Researcher: The target is a serine kinase from Paenibacillus, possibly one domain of it: MVNHKVTVLNQMGLHTRPVKEIVKTAGGFRSEILIKRETKTANAKSFVSTIALGAARGTELLLTAEGEDEEQALREIVELFENKFGED

The starting antibody Fv, numbered sequentially along its heavy (H:) and light (L:) chains, is: VH: EVQLQQSGAELVRPGASVKLSCKASGYTITYIEIHWVKQTPVHGLEWIGAINPLYDLTVYNQKFKGKATLTADISSTTAYMELRSLTSEDSAVYFCISFNVVTAIDYWGQGTTLTVSS VL: DIVMTQSPSSLAVSAGEKVTLSCKSSQSLLIEETKRNQLAWYQQKPGLSPTLLIYWGSNRFSGVPDRFTGSGSGTDFTLTITSVQAEDLAVYYCKQHEGFWTFGGGTKLEIK

Here is the predicted structure of the unmutated complex.
Amino acid sequence: MVNHKVTVLNQMGLHTRPVKEIVKTAGGFRSEILIKRETKTANAKSFVSTIALGAARGTELLLTAEGEDEEQALREIVELFENKFGED
Amino acid sequence: EVQLQQSGAELVRPGASVKLSCKASGYTITYIEIHWVKQTPVHGLEWIGAINPLYDLTVYNQKFKGKATLTADISSTTAYMELRSLTSEDSAVYFCISFNVVTAIDYWGQGTTLTVSS
Amino acid sequence: DIVMTQSPSSLAVSAGEKVTLSCKSSQSLLIEETKRNQLAWYQQKPGLSPTLLIYWGSNRFSGVPDRFTGSGSGTDFTLTITSVQAEDLAVYYCKQHEGFWTFGGGTKLEIK
């Protein structure tokens, strides 16, 4: 299992479009990928779980990946956050 | 294989609240969301919302915010939906659905008929 | 919201005939990395709850007869029943889970 802390950097936060990007990227990996906000945990492969985090700009999240492709999975999801999901 | 047993039919008066239950068996809780759907002849199948029973998460269709409240009890493997301030527009068949986010396989409960009349 | 449009709204066929049901989405449901579509087909027999027929656009669920085939990708999807039987009398729905769940309006299949 690997983990990495990210911050939501894009102005609009985790609205529909970034969440769809996360879900599509996560769906390409065999690893379990979780996004934790305080006490809430979303499975990154689920749109409804991930959108439910309600993560606005500035929200700190813990990403975890566990499985055979966990390092590549984590790297690609982290890049989405760091690139502001192509926004701003 | 997942089986969902929903609570029995309800006949209630306008303005009341009702709490519907959905007892699940035969699944691995780790990847499961419990979804709720309303069915009427006029509107067909409408998604109400979902709850992840392991992780403190609920999400609602905006149309049903303020109407529906989703909860779950992991120890009894039961999900609940409370509908408040009932009107005749809430008369419908309500289904609970176990959705596996990894496999996209789902199972539906048998449905609960709610009738709201004076 | 992603709009799901099914056609026809109803049809009646004789037993043994082939039927083709259409489901179109307002947005692509395809995940390019896996080639999976976030689309399911359901059968709802009179008085019963929906049951899963097809998931990921084309995967037949366990126990579903071979005469049911899901095909298509992206925005255009088809459910084909090759040799309709009396027990296939039902309404057929498609649903997407790309975003907040939305269902098609259904296709009612009757057997003459």

Modeller: All structures and binding outcomes here are computed predictions, not measurements.

Researcher: The first step combines H:N52E, H:D56R and H:V101L. H:Asn52 grazes target Ser49, H:Asp56 grazes Thr39 and Lys40, and H:Val101 packs against Asn43 and Ser46. Is the variant predicted to improve on the start?

Modeller: No, it is a large step backward, so the start stays. H:Glu52 and H:Arg56 find no steady contact, and H:Leu101 keeps only Ser46. H:Glu33 also loses its hydrogen bond to target Ser49. Longer side chains may fit poorly here.

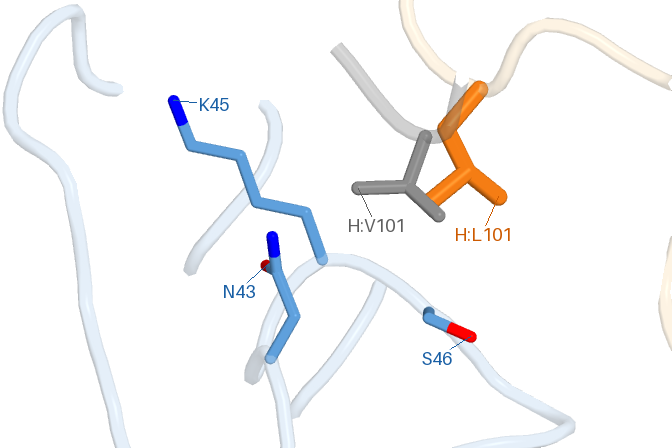
H:V101L near target Asn43, Lys45 and Ser46, with the old side chain gray, the new one orange and target residues blue. The close-ups each come from a single predicted structure, whose polar contacts are dashed; only those that persist from model to model count as bonds in the text.

Researcher: What is the predicted binding outcome of H:Y31H, H:I34M and H:D106S? Only H:Tyr31 touches the target, at Glu32.

Modeller: An improvement, and all three carry forward. H:His31 hydrogen-bonds to target Glu32, while the other two remain out of contact. In CDR-H2, H:Tyr55 gains a backbone-to-backbone hydrogen bond with target Thr41, and H:Asp56 bonds to Thr39. These polar pairings may help, though no single change can take credit.

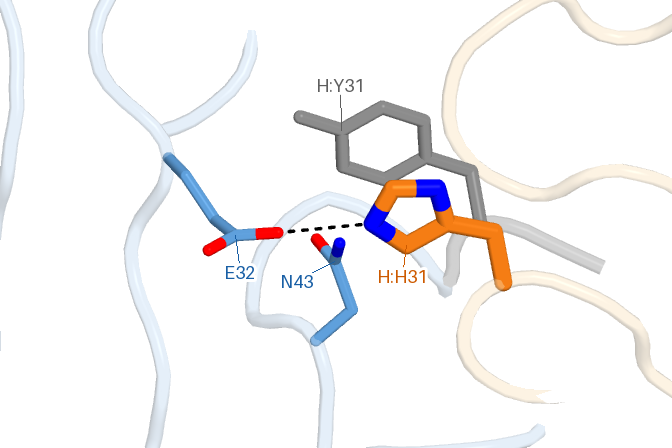
H:Y31H near target Glu32 and Asn43.

Researcher: H:Leu54, in CDR-H2, has no steady target contact. Would you label H:L54I beneficial, detrimental or neutral?

Modeller: Beneficial in the prediction, so it is kept. H:Ile54 makes no steady contact either, and H:Glu33 merely shifts its hydrogen bond to the backbone of target Ser49. The contacts don't explain the gain.

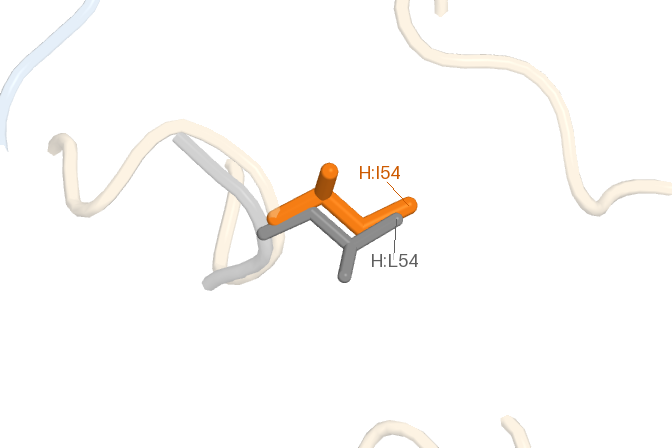
H:L54I, with no target residue close enough to draw.

Researcher: Do H:T28D and H:I32T, at CDR-H1 positions off the interface, disrupt association?

Modeller: Yes, severely, in the model. Neither new residue engages the target, yet the binder adopts a different pose. The original residues may support the loop's shape.

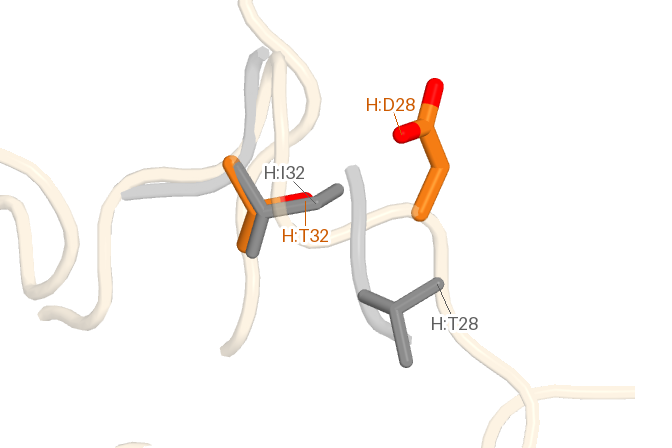
H:T28D and H:I32T, with the old binder laid onto the new pose and no target residue close enough to draw.

Researcher: In CDR-L3, L:Gly99 brushes target Lys20, Phe47 and Val48, and L:Phe100 rests against Phe47 and Ile51. Would binding be better or worse after L:G99E and L:F100P?

Modeller: Much worse, by prediction. L:Glu99 forms a salt bridge with target Lys20 and touches Phe47, but L:Pro100 loses Ile51. The new charge pair probably cannot offset reduced hydrophobic packing or a distorted loop.

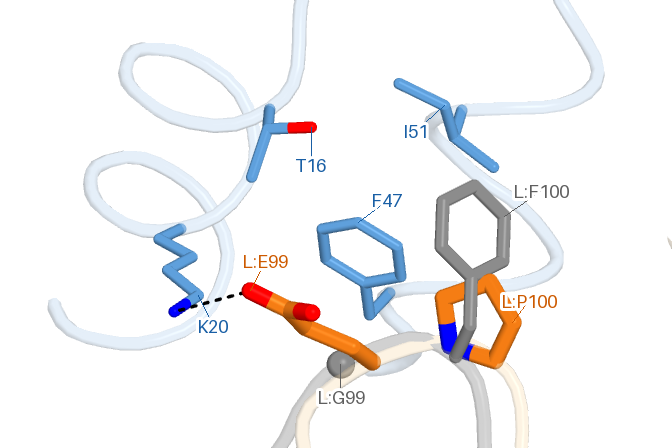
L:G99E and L:F100P near target Thr16, Lys20, Phe47 and Ile51.

Researcher: How would binding shift with L:T34S and L:F100D? L:Thr34 skims target Gly27 and Gly28, and L:Phe100 covers Phe47 and Ile51.

Modeller: It is expected to weaken greatly. No reliable pose emerges, so I cannot describe new contacts. Placing a carboxylate against a hydrophobic patch is a plausible cause.

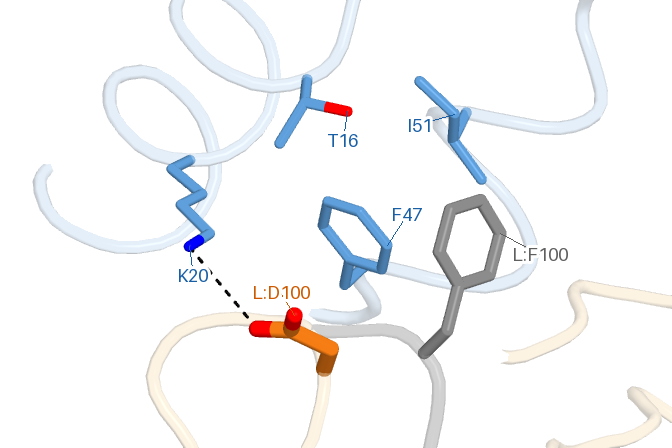
L:F100D near target Thr16, Lys20, Phe47 and Ile51.

Researcher: Are H:H35L, H:V101T and L:I31T predicted to improve on the best design so far? The old residues touch, respectively, target Val48, Asn43 with Ser46, and Gly27.

Modeller: No, they are a major setback. H:Thr101 hydrogen-bonds to target Asn43 and keeps Ser46, but H:Leu35 leaves Val48 and L:Thr31 only grazes Lys24. The lost packing may outweigh the added bond.

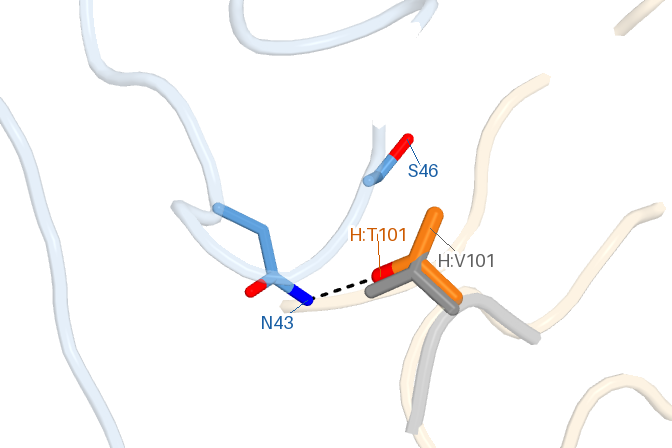
H:V101T near target Asn43 and Ser46.

Researcher: What is the outcome of H:I29V, H:I32T and L:F100V? Only L:Phe100 meets the target, at Phe47 and Ile51.

Modeller: A large predicted reduction. The heavy-chain positions stay out of contact, and L:Val100 scarcely reaches target Phe47 and Val48. Valine seems too short to replace the ring, although H:I32T also appeared when the pose changed.

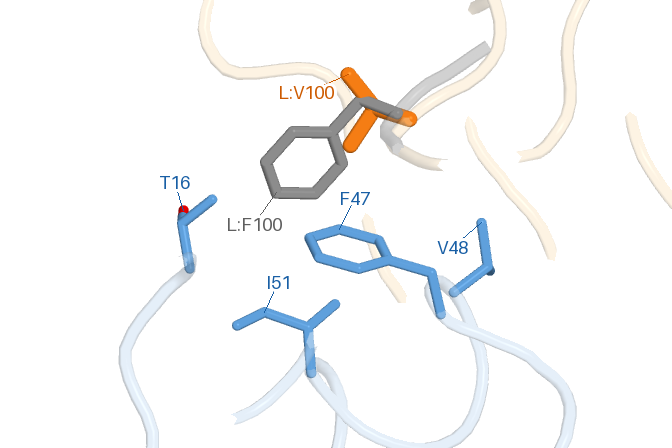
L:F100V near target Thr16, Phe47, Val48 and Ile51.

Researcher: H:Leu57, in CDR-H2, nestles among target Lys40, Thr41, Ala42, Ser49 and Ala52. Which label suits H:L57S?

Modeller: Strongly detrimental, as modelled. H:Ser57 only brushes target Ser49 and Ala52, and neighbouring H:Asp56 lets go of Thr39. This lone change suggests that the space between the target's strand and helix needs a bulky side chain.

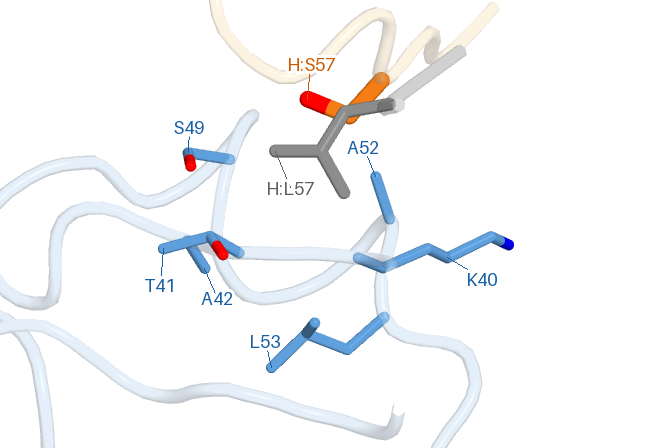
H:L57S near target Lys40, Thr41, Ala42, Ser49 and Ala52.

Researcher: L:Ile31 lies against target Gly27, and L:Gly99 lightly touches Lys20, Phe47 and Val48. Do L:I31A and L:G99V disrupt association?

Modeller: Yes, it is predicted to weaken. L:Val99 packs against target Lys20 and Phe47, but L:Ala31 falls out of contact and framework H:Trp47 loses target Val48. Shortening one side chain and crowding the other site could both contribute.

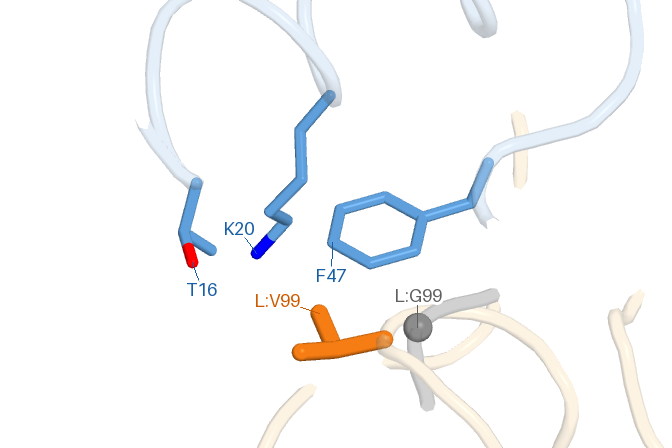
L:G99V near target Thr16, Lys20 and Phe47.

Researcher: Would H:V101Q and L:F100Y bind better or worse? H:Val101 contacts target Asn43 and Ser46, while L:Phe100 contacts Phe47 and Ile51.

Modeller: Far worse, the prediction suggests, with no trustworthy pose to inspect. Both changes add size and polarity, so even keeping an aromatic ring does not ensure a fit.

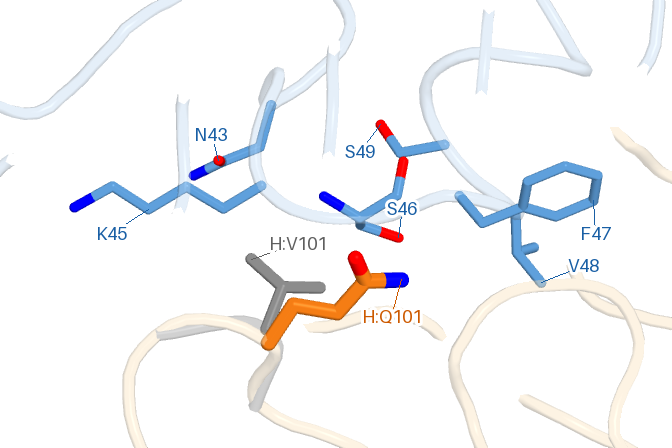
H:V101Q laid onto the earlier design's pose, near target Asn43, Lys45, Ser46 and Ser49.

Researcher: How would binding shift with H:Y55H, H:V101Y and L:G99F? H:Tyr55 packs and pairs backbones with target Thr41, H:Val101 touches Asn43 and Ser46, and L:Gly99 skims Lys20, Phe47 and Val48.

Modeller: It is predicted to weaken sharply. H:His55 still bonds to target Thr41, H:Tyr101 adds Lys45, and L:Phe99 presses on Thr16, Lys20 and Phe47. However, H:His35 and H:Trp47 both lose target Val48. The added rings may wedge the centre of the interface out of position.

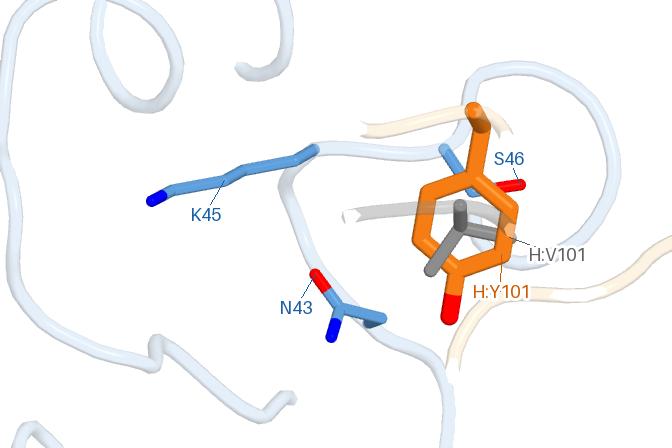
H:V101Y near target Asn43, Lys45 and Ser46.

Researcher: Are H:L57D and L:E33L a predicted improvement? H:Leu57 sits between the target's Lys40–Ala42 stretch and Ser49 and Ala52, while L:Glu33 touches Gly28.

Modeller: No, a large step backward. L:Leu33 keeps target Gly28, but H:Asp57 retains only Ala52, and H:His35 and H:Trp47 lose Val48. Like serine, aspartate is probably too small and polar for this space.

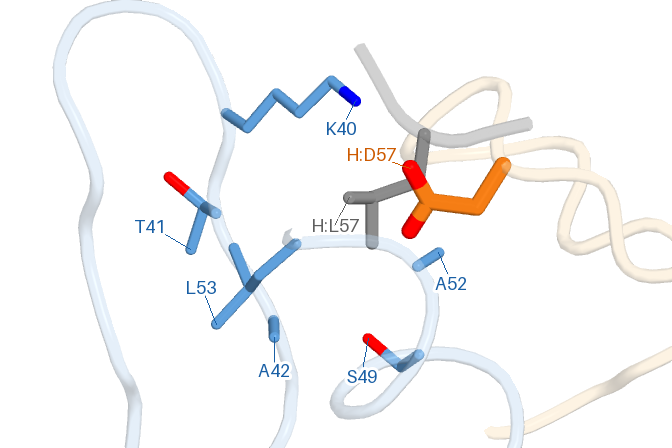
H:L57D near target Lys40, Thr41, Ala42, Ser49 and Ala52.

Researcher: What is the outcome of L:G99R alone, replacing the glycine that grazes target Lys20, Phe47 and Val48?

Modeller: A steep drop in predicted binding. L:Arg99 reaches target Thr16 and Phe47, while H:Val59 loses Ala52 and L:Ile31 loses Gly27. Since glutamate, valine and phenylalanine also appeared in weaker variants, bulk is a likelier common problem than charge.

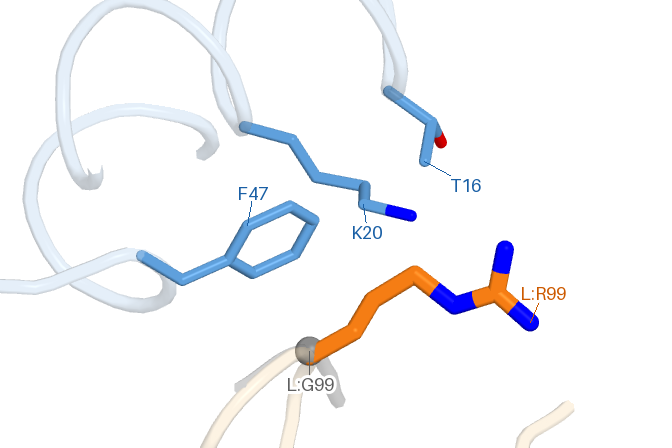
L:G99R near target Thr16, Lys20 and Phe47.

Researcher: How would you label H:L57W with L:T34N? H:Leu57 touches target Lys40, Thr41, Ala42, Ser49 and Ala52, and L:Thr34 skims Gly27 and Gly28.

Modeller: Beneficial, as computed, and both carry forward. H:Trp57 packs against target Val48, Ser49 and Ala52 and hydrogen-bonds to Ser49 and the Thr41 backbone. L:Asn34 bonds to the backbone of target Gly27, where the lack of a side chain allows close approach. Either or both may outweigh H:Glu33 losing target Val48 and Ser49.

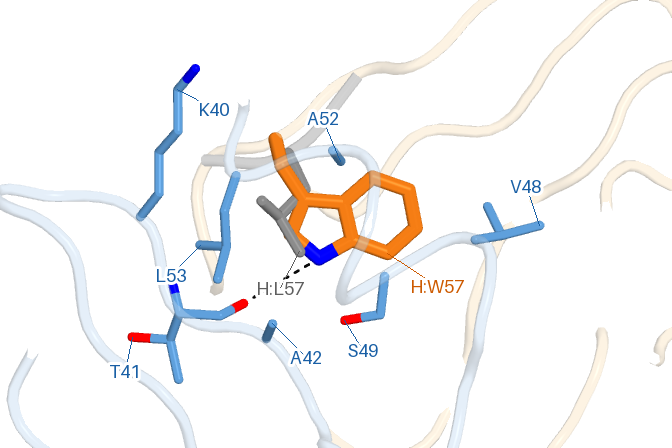
H:L57W near target Thr41, Val48, Ser49 and Ala52.

Researcher: In CDR-L1, L:Glu33 now touches target Lys24 and Gly28, and L:Asn34 bonds to Gly27. Do L:E33Y and L:N34R disrupt association?

Modeller: No, predicted association is about the same, and they are not kept. Both touch target Gly28. L:Tyr33 loses Lys24, and L:Arg34 bonds to the Phe29 backbone but brings its positive charge near Lys45. Gains and losses may cancel.

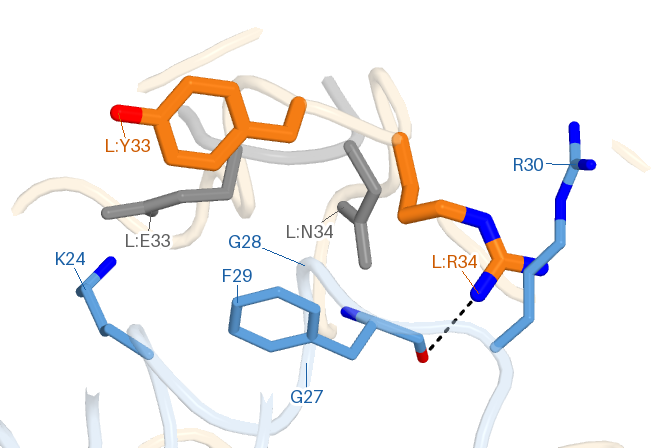
L:N34R and L:E33Y near target Lys24, Gly27, Gly28 and Phe29.

Researcher: Would binding be better or worse after H:D56G and L:G99A? H:Asp56 hydrogen-bonds to target Thr39, and L:Gly99 brushes Lys20, Phe47 and Val48.

Modeller: Neither; it is expected to be similar, so the design stays unchanged. H:Gly56 gives up the bond, while L:Ala99 packs against target Phe47. A methyl group seems tolerable there, unless the two changes offset each other.

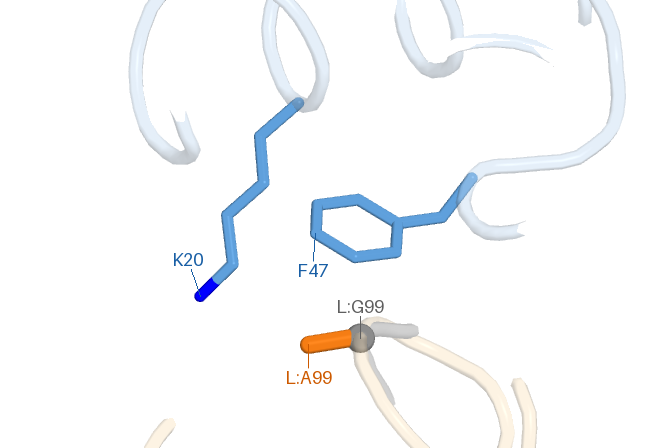
L:G99A near target Lys20 and Phe47.

Researcher: How would binding shift with H:W57L and L:N34Y? H:Trp57 bonds to target Thr41 and Ser49 and packs against Val48 and Ala52, while L:Asn34 bonds to Gly27.

Modeller: It is predicted to weaken. H:Leu57 recovers its earlier packing but lacks tryptophan's hydrogen bonds, and L:Tyr34 covers target Gly27 and Gly28, bonding to the latter's backbone. That points toward tryptophan mattering, without isolating it.

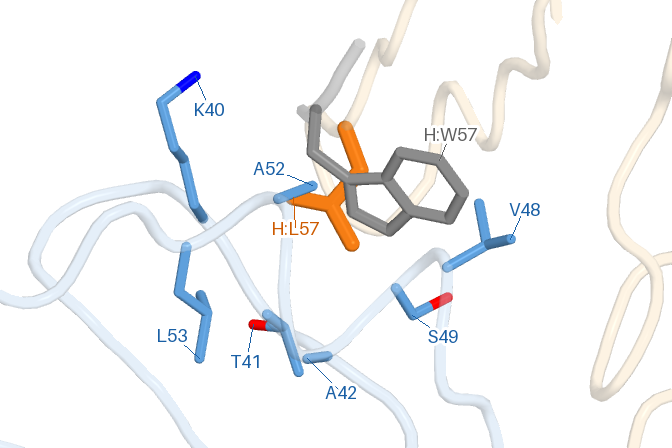
H:W57L near target Lys40, Thr41, Ala42, Val48, Ser49 and Ala52.

Researcher: Which design is best overall?

Modeller: The one carrying H:Y31H, H:I34M, H:L54I, H:L57W, H:D106S and L:T34N, predicted to bind far better than the start, with a confidently modelled interface: VH: EVQLQQSGAELVRPGASVKLSCKASGYTITHIEMHWVKQTPVHGLEWIGAINPIYDWTVYNQKFKGKATLTADISSTTAYMELRSLTSEDSAVYFCISFNVVTAISYWGQGTTLTVSS VL: DIVMTQSPSSLAVSAGEKVTLSCKSSQSLLIEENKRNQLAWYQQKPGLSPTLLIYWGSNRFSGVPDRFTGSGSGTDFTLTITSVQAEDLAVYYCKQHEGFWTFGGGTKLEIK

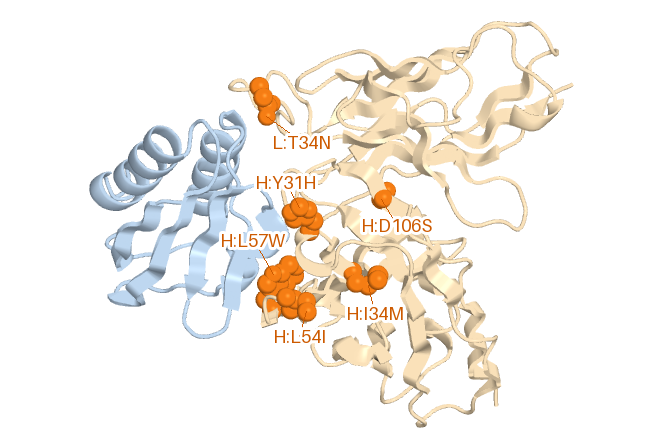
The final complex, with the target pale blue, the binder pale orange and side chains that differ from the start as orange spheres.

Researcher: What does this target want from a binder?

Modeller: The predictions favor hydrophobic cover over its Phe47–Ala52 helix: L:Phe100 on Phe47 and Ile51, H:His35 and H:Trp47 on Val48, and H:Val59 on Ala52. They also favor a bulky residue at H:57, preferably tryptophan, which both packs and hydrogen-bonds.

Around that core, H:Tyr55 and H:Asp56 pair with target Thr41 and Thr39, H:Glu33 with Ser46, and L:Gln27 with Lys20. Compact H:Val101 suits target Asn43 and Ser46, while L:Ile31 and L:Asn34 lie against the helix around Gly27.

The predictions argue against small polar residues at H:57 and anything larger than alanine at L:99. Replacing L:Phe100, H:Val101 or H:Ile32 also looks risky, though that evidence comes only from combined changes. An added salt bridge or hydrogen bond is not expected to rescue a design that gives up central packing.